# Nanobody substitutions against leucyl/phenylalanyl-tRNA--protein transferase

The target is leucyl/phenylalanyl-tRNA--protein transferase from Pseudomonadota: MIPWLAEHTPFPPVASARQEPNGLLAAGGSLTPERLLSAYRRGIFPWFSPGEPLLWWSPDPRMVLIPGEFKLSGSLAKVLRSSAFELRIDSAFEQVMKECAAPRGDQPGTWISDEMIAAYVELHRLGHAHSIESWQNGKLAGGLYGVAIGRMFYGESMFSRVSNASKIALHHLCQQPYDLIDCQMHTPHLASLGARLLPRDQFIASVSELTRINSTLAP

The starting nanobody, numbered sequentially along its chain: EVQVVESGGGLVQPGGSLRLSCAASGFSLGYFRSEIAWYRQAPGNQHERVAIISVVGFAKYRDSVKGRFTISRDNAKNTGYLQMNSLKSEDTAVYYCATLGPSEEGMGGVELYWGQGTQVTVSS

Backbone model:
């Protein structure tokens, strides 16, 4: 049994999150900017299906990408040298979110709710959520979005319409002034790009340190 | 490779029962935030969602099947189920399982994966 949060109920300790399903911590509450930023500072993120209760997660272990550990394959290096993509930041945030949720093939529906989209568009308007975008021939070819606090970037999702477009965007994110990228949960794809697992307590310790640093400063 | 495969369809008389299975491979339903849904499509109709079960086990049903169908999941077997009781001729359709699995793009993303479908025919 997980706790159901009222509007102002603090999140429970992340150590109380379930092992099955991994990281399920709490239900309910709200998607206000204040609630979301409070959650991210504690290593907690929302995820829920449209029409379902709001759910909060803190997986253990946590998948992370350290920018300096990004694995640049020979084929991706060739794509970078070719200048096939134009990189932009924050030029199409809502479009990136919607592309990440777009159906594949003839599958019906989308997997992200209008409530989630509205909440993250508001975070973007307030300067807390950002998109990294790969453009080709004036069209959005791929991208990613997430939340930034200090030198942490919490990756939410990415998409690719053209081969390598999301990898190029992720490489570009690794060139930004973040020290740790939260990838939430393990996938073989992210592991192939250099992401790795951290025990949640080590992840939380890093989040505490990195969220005190001003993310807008570049060396 | 992520795959979803349905089984358990067949021919059954009105009032009969069938149990459909939805086997996932290439990822763990319990580790990933997997939602499992069953859809059906009769000839000439659009897909309609019959039942859905959330990652935390909450189930919702189309009104026409409430009380007759039960969706469930067994994470140890990486499988979802649709128990169909008191079957009616209007339940005749191809039944599809859909589940959320890891996106090829990664970074916390999910993607819907569909099975190939299994035929359920209810006739005397």
């Amino acid at each position: 049994m997980i706790p159901w949060l009222a509007e102002h109920t603090p999140f429970p300790p992340v150590a109380s999150a379930r092992q099955e399903p991994n990281g399920l911590l709490a239900a309910g509450g709200s998607l206000t900017p204040e609630r979301l930023l409070s959650a991210y500072r504690r290593g907690i993120f929302p995820w829920f299906s449209p029409g379902e209760p709001l759910l909060w997660w803190s997986p253990d272990p946590r998948m992370v990408l350290i920018p300096g550990e990004f694995k640049l394959s020979g084929s991706l290096a060739k794509v970078l040298r070719s200048s096939a993509f134009e990189l932009r930041i924050d030029s199409a945030f809502e479009q990136v979110m919607k592309e990440c949720a777009a159906p594949r093939g003839d599958q019906p529906g989308t997997w992200i709710s209008d409530e989630m989209i509205a909440a993250y568009v508001e975070l973007h308007r307030l300067g807390h959520a950002h998109s990294i975008e790969s453009w080709q021939n004036g069209k959005l070819a791929g991208g990613l979005y997430g939340v930034a606090i200090g030198r942490m970037f919490y990756g939410e999702s990415m998409f690719s319409r053209v081969s390598n477009a999301s990898k190029i965007a992720l490489h570009h994110l690794c060139q930004q002034p973040y020290d740790l990228i939260d990838c939430q949960m393990h996938t073989p794809h992210l592991a192939s790009l250099g992401a790795r697992l951290l025990p949640r307590d080590q992840f939380i310790a890093s989040v505490s340190e990195l969220t005190r640093i001003n993310s807008t400063l570049a060396p | 490779e992520v795959q979803v495969v349905e089984s358990g369809g067949g021919l059954v008389q009105p009032g009969g029962s069938l149990r459909l299975s939805c086997a996932a491979s290439g990822f763990s339903l319990g580790y990933f935030r997997s939602e499992i849904a069953w859809y059906r499509q009769a000839p000439g109709n659009q897909h309609e969602r019959v039942a859905i079960i959330s990652v935390v086990g909450f189930a919702k049903y189309r009104d026409s099947v409430k009380g007759r169908f039960t969706i469930s999941r067994d994470n140890a077997k990486n499988t979802g189920y649709l128990q169909m009781n008191s079957l009616k001729s209007e339940d005749t359709a191809v039944y599809y399982c859909a589940t959320l699995g890891p996106s090829e793009e990664g970074m916390g993303g999910v993607e819907l994966y569909w099975g190939q479908g299994t035929q359920v025919t209810v006739s005397s």

All structures and binding effects described here are computed predictions, and none has been measured.

1. What does Y31L+G106F do to the starting design, the first incumbent? Predicted affinity falls sharply. In the binder's CDR1, Y31 lies against target N22, M185 and H186 and hydrogen-bonds to the H186 backbone, while G106 in CDR3 skims target M158, T187 and L190. The mutant cannot be placed reliably, so lost ring contact and crowding by phenylalanine are only possible explanations.

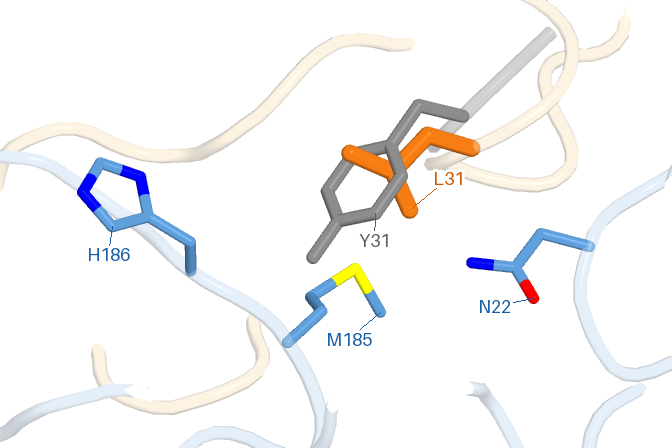
Y31L is shown with the old side chain gray, the new one orange, and target N22, M185 and H186 blue. Each close-up shows one of several predicted models, with close polar atoms joined by dashes; the description keeps to bonds found in a majority of the models.

2. How does E105D+V110F fare? It is predicted to impair binding. Binder F110 adds target W47 to the existing contact with target W111, but D105 loses glutamate's hydrogen bond to target S166 and most of its contact with M158. The shorter acid may lack the necessary reach.

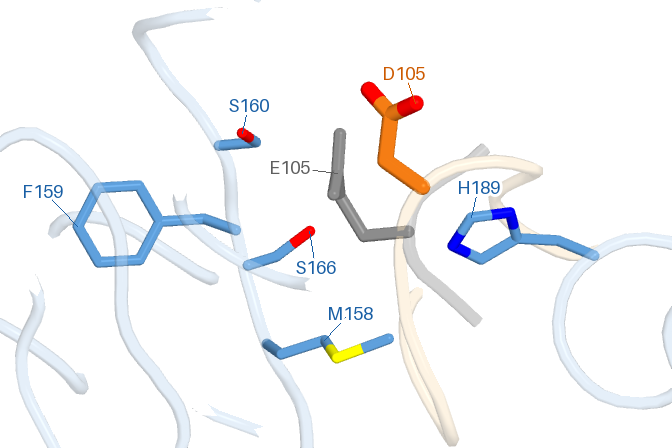
E105D appears with target M158, S160, S166 and H189.

3. What follows from Y31F+E35R? The pair is predicted to be very harmful. It removes the hydroxyl of binder Y31 and replaces E35, which hydrogen-bonds to target S49 near the like-charged target E52. Charge reversal looks attractive there, yet no dependable binding geometry emerges to show which substitution is responsible.

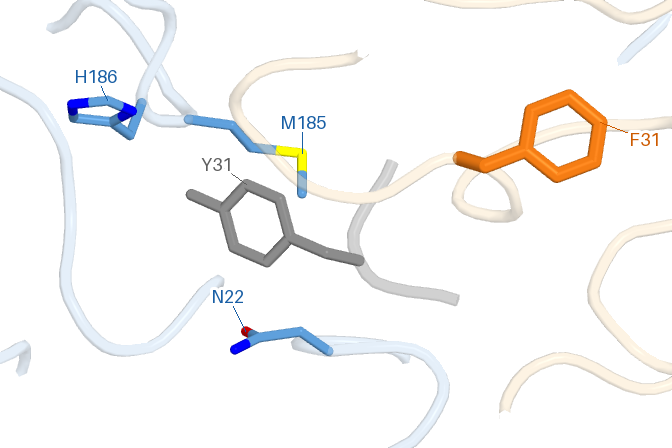
Y31F is laid onto the earlier design's pose beside target N22, M185 and H186.

4. Does G30K+R33F change predicted affinity? Yes, it falls. Binder K30 reaches target E20, and F33 keeps arginine's contacts with target W47 and W57 while adding F45 and M185. Phenylalanine cannot make arginine's hydrogen bond to target Q184, however, and that loss may outweigh the broader nonpolar contact.

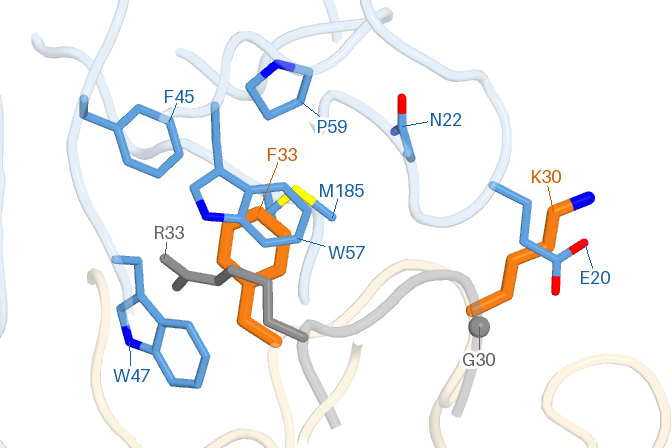
R33F and G30K are drawn with target E20, F45, W47, W57 and M185.

5. How does I52W+M107F compare with the incumbent? It is predicted to improve binding and becomes the new incumbent. In CDR3, F107 retains methionine's contacts with target L144, G155, S157 and M158 and adds E156, C183 and L190, though a backbone hydrogen bond to S157 disappears. The ring plausibly fills this partly nonpolar pocket more fully. In CDR2, W52 meets target E52 where isoleucine had no stable partner, so either substitution may contribute.

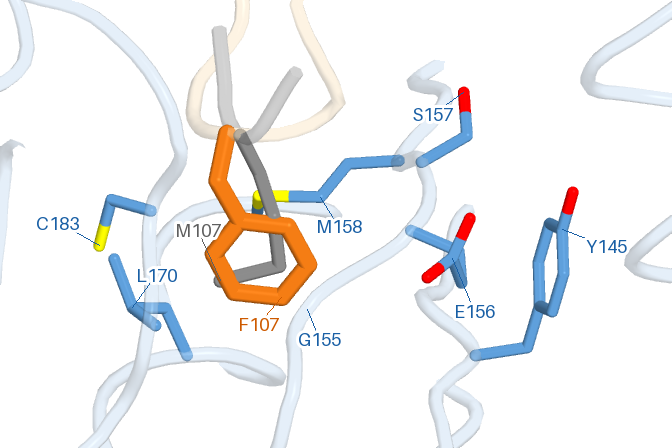
M107F sits among target G155, E156, S157, M158 and C183.

6. What is the effect of R33N+L100D? Predicted affinity drops steeply. In the incumbent, R33 rests against target W47 and W57 and bonds to Q184, while binder L100 contacts target W47 and W111. Short polar replacements probably suit these aromatic surfaces poorly, although the mutant's placement is too uncertain to confirm this.

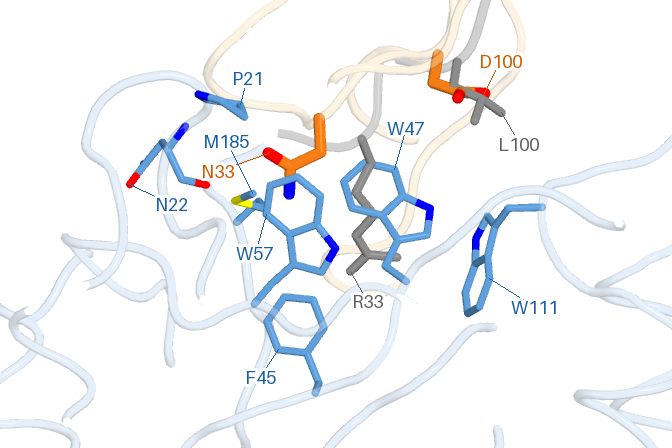
R33N and L100D appear with target W47, W57 and W111.

7. Where does V55H+V110W leave the design? Binding is predicted to weaken. Binder W110 keeps target W111 and reaches M185, but H55 only grazes target P21 and W57, against which valine fitted closely. Framework Y39 also loses target P108. The larger, more polar histidine may be a poor match for valine's site.

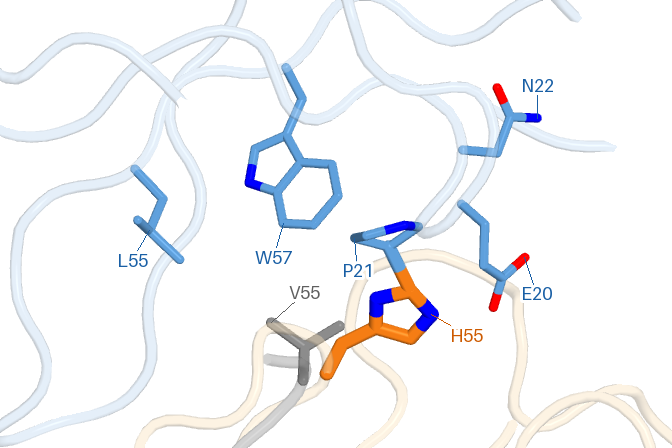
V55H is shown beside target P21, L55 and W57.

8. What happens with G108D+E111D? This mutant is predicted to be strongly harmful, and its docking is unresolved. Binder G108 lies lightly against target E156, S157, C183 and Q184, and binder E111 just brushes target W111. Aspartate in place of glycine could crowd the loop or repel target E156.

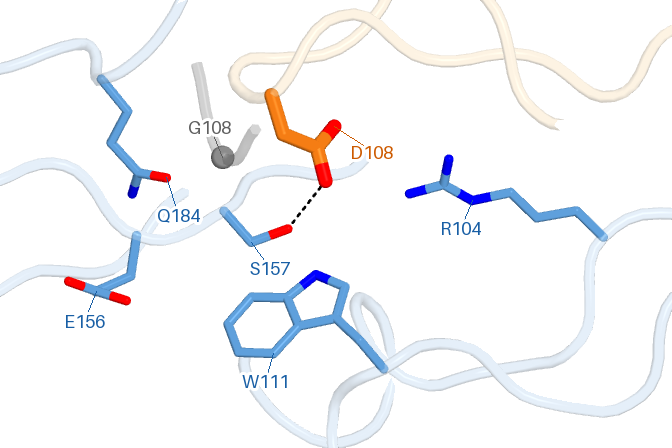
G108D is drawn with target E156, S157 and Q184.

9. How does binding respond to R33Y+V55W? It is predicted to suffer badly. Both original binder residues contact target W57, with R33 also bonding to target Q184. Bulky rings might compete for room around that tryptophan, but the mutant has no trustworthy pose to inspect.

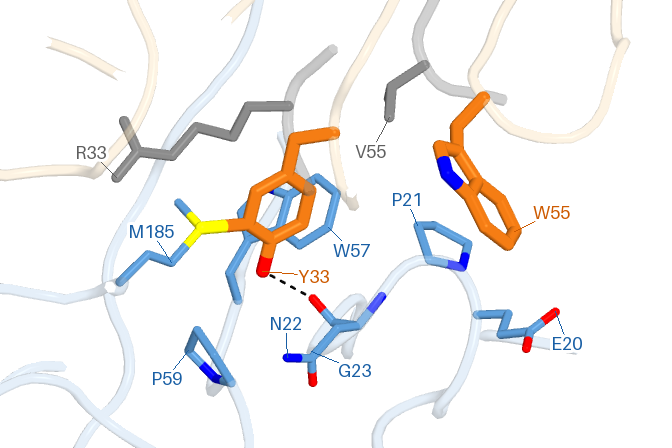
R33Y and V55W appear with target P21, W57 and M185.

10. What comes of S103F+F107D? Predicted affinity declines and the binder shifts. Its D107 gives up the pocket around target L144, M158 and L190 for a salt bridge with target R104, while binder F103 finds no lasting partner where serine skimmed target T187. The new charge pair apparently cannot make up for the lost packing.

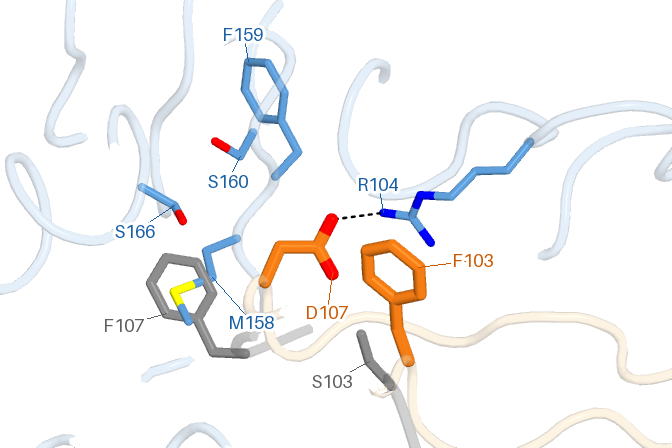
F107D and S103F are shown with target R104, M158 and S166, with the old binder laid onto the new pose.

11. Does F32V+G106I make a difference? It is predicted to be harmful. Binder V32, like phenylalanine, only brushes target M185, and I106 presses on target M158 more closely than glycine did. Elsewhere contacts are both gained and lost, with binder W52 leaving target E52 and binder L100 leaving target W111. These exchanges offer no clear explanation.

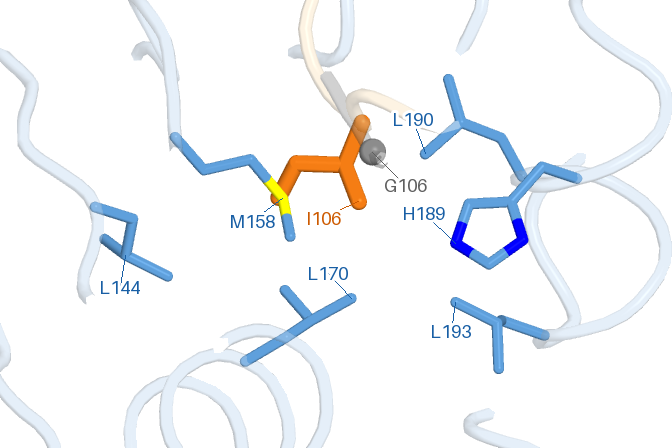
G106I lies near target M158, H189 and L190.

12. What does Y31W+F32P bring? It is predicted to be harmless, with about the same affinity, and the incumbent stays. Binder W31 keeps target M185 but lacks the hydrogen bond to H186. Binder P32 engages target W57, P59 and M185, and CDR3 gains backbone bonds to target E156, while binder R33 loses target W57. Gains and losses seem to cancel.

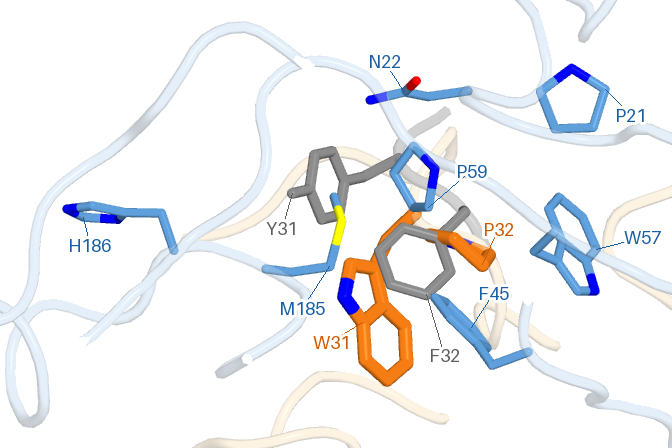
F32P and Y31W are drawn with target W57, P59, M185 and H186.

13. How does F32Q+S103D perform? The pair is predicted to impair binding. Binder Q32 settles against target W57 and M185, and D103 forms a salt bridge with target R104, where both original residues made only faint contact. The cost may lie elsewhere: binder Y31 loses its bond to target H186, and binder Y39 leaves target P108.

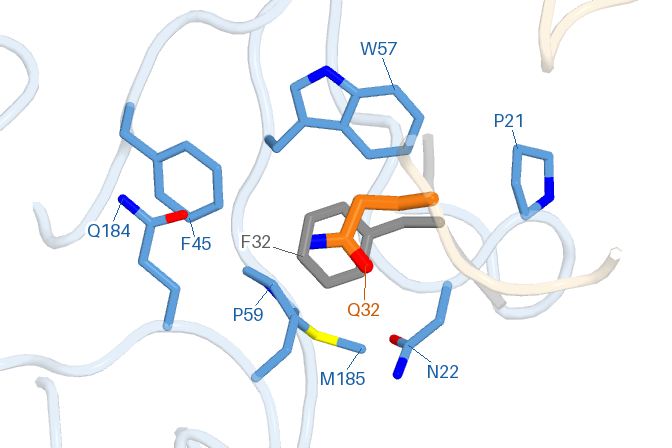
F32Q appears with target W57, Q184 and M185.

14. What results from F32Y+E104P? Predicted affinity rises, and this mutant becomes the incumbent. Binder Y32 nestles among target F45, W47, W57 and M185 and hydrogen-bonds to Q184, a bond that binder R33 gives up. A ring with a polar tip seems well suited here. Binder P104 turns a glancing contact with target H189 into a backbone hydrogen bond, and binder F107 gains one with target M158, so the credit cannot go to Y32 alone. The gain comes despite binder Y31 losing its bond to target H186.

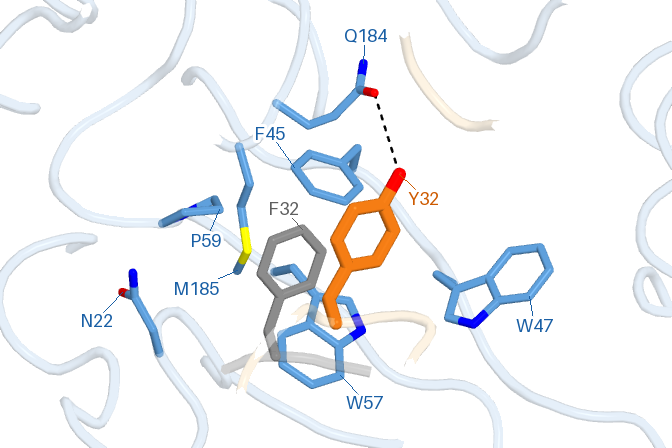
F32Y is shown among target F45, W47, W57, Q184 and M185.

15. How does G106R+F107V turn out? It is predicted to impair binding severely. Binder V107 keeps only target M158 from the ring's pocket, and R106 sits against the like-charged target R104. The binder shifts, and its Y32 loses target F45, W47 and W57. An underfilled pocket and charge repulsion may both contribute.

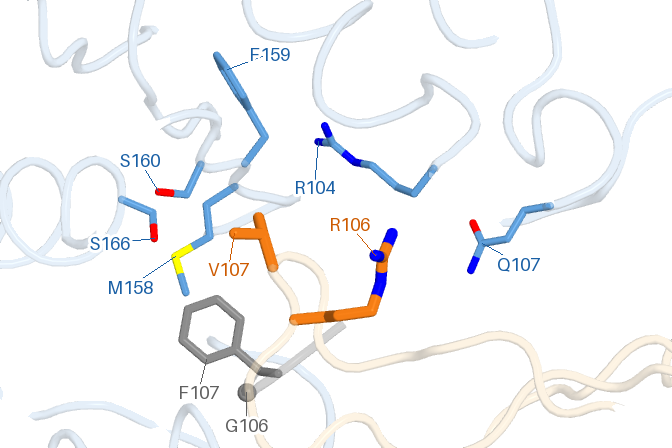
F107V and G106R appear with target R104 and M158, with the old binder laid onto the new pose.

16. What about E105N+F107T? Predicted affinity falls. Binder N105 loses glutamate's contact with target S160 and the hydrogen bonds to S166 and H189, while binder T107 merely skims target M158. Threonine is probably too small and polar to stand in for the ring.

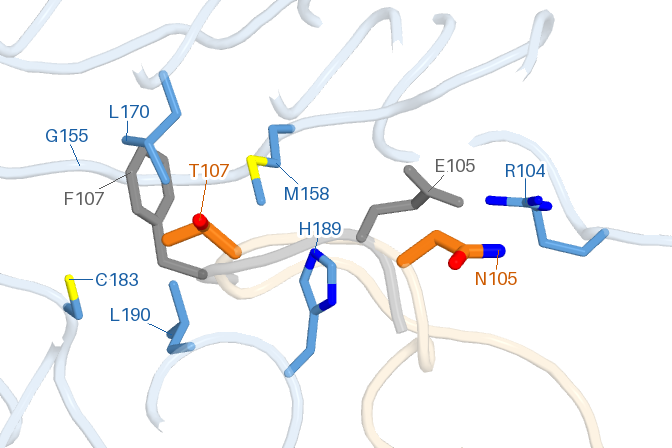
F107T and E105N are drawn with target M158, C183, H189 and L190.

17. What does E35L+G109A do? It is predicted to be helpful and replaces the incumbent. Binder L35 trades a hydrogen bond to target S49 for contact with target W111, whose ring plausibly favors a nonpolar neighbor. Binder A109 only grazes target S157 and M158, but nearby F107 reaches target L173 and E105 adds a backbone bond to target S166. Either substitution could account for the gain.

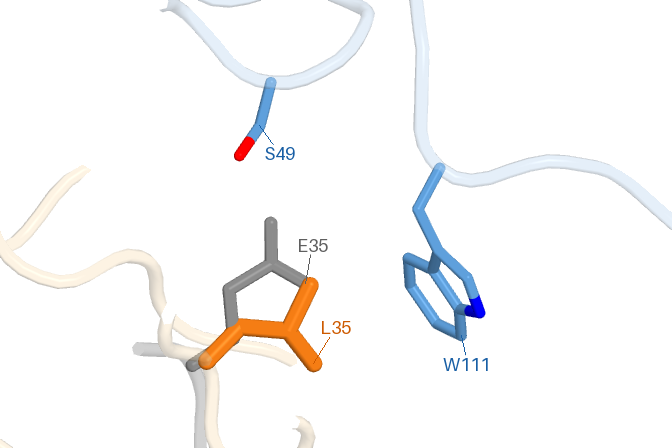
E35L is shown with target S49 and W111.

The best design carries F32Y+E35L+I52W+E104P+M107F+G109A and is predicted to bind far better than the start: EVQVVESGGGLVQPGGSLRLSCAASGFSLGYYRSLIAWYRQAPGNQHERVAWISVVGFAKYRDSVKGRFTISRDNAKNTGYLQMNSLKSEDTAVYYCATLGPSPEGFGAVELYWGQGTQVTVSS

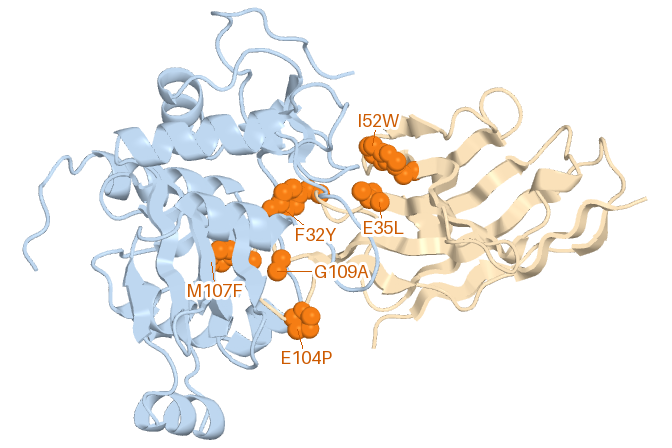
The final complex has the target in pale blue, the binder in pale orange, and side chains that differ from the start as orange spheres.

The predictions favor a binder anchored by aromatic side chains: F107 in the pocket lined by target L144, M158, L173, C183 and L190, and Y32 against target F45, W47 and W57 with a hydrogen bond to Q184. Nonpolar binder L35 and L100 cover target W111, and compact V55 and V56 meet target W57. Long polar side chains add support, with binder R33 bonding to the backbone of target E156 and binder E105 to target S166, while the backbone of binder P104 engages target H189.

The predictions disfavor small or charged residues at binder position 107, bulky or charged replacements for G106 and G108, and exchanges of R33, V55 or E105 for the residues tried. Larger rings at binder position 110 and new salt bridges to target R104 appear only in mutants with weaker predicted binding, so an added contact needs weighing against what is lost. Because every mutant pairs two substitutions, each of these single-position preferences remains an inference.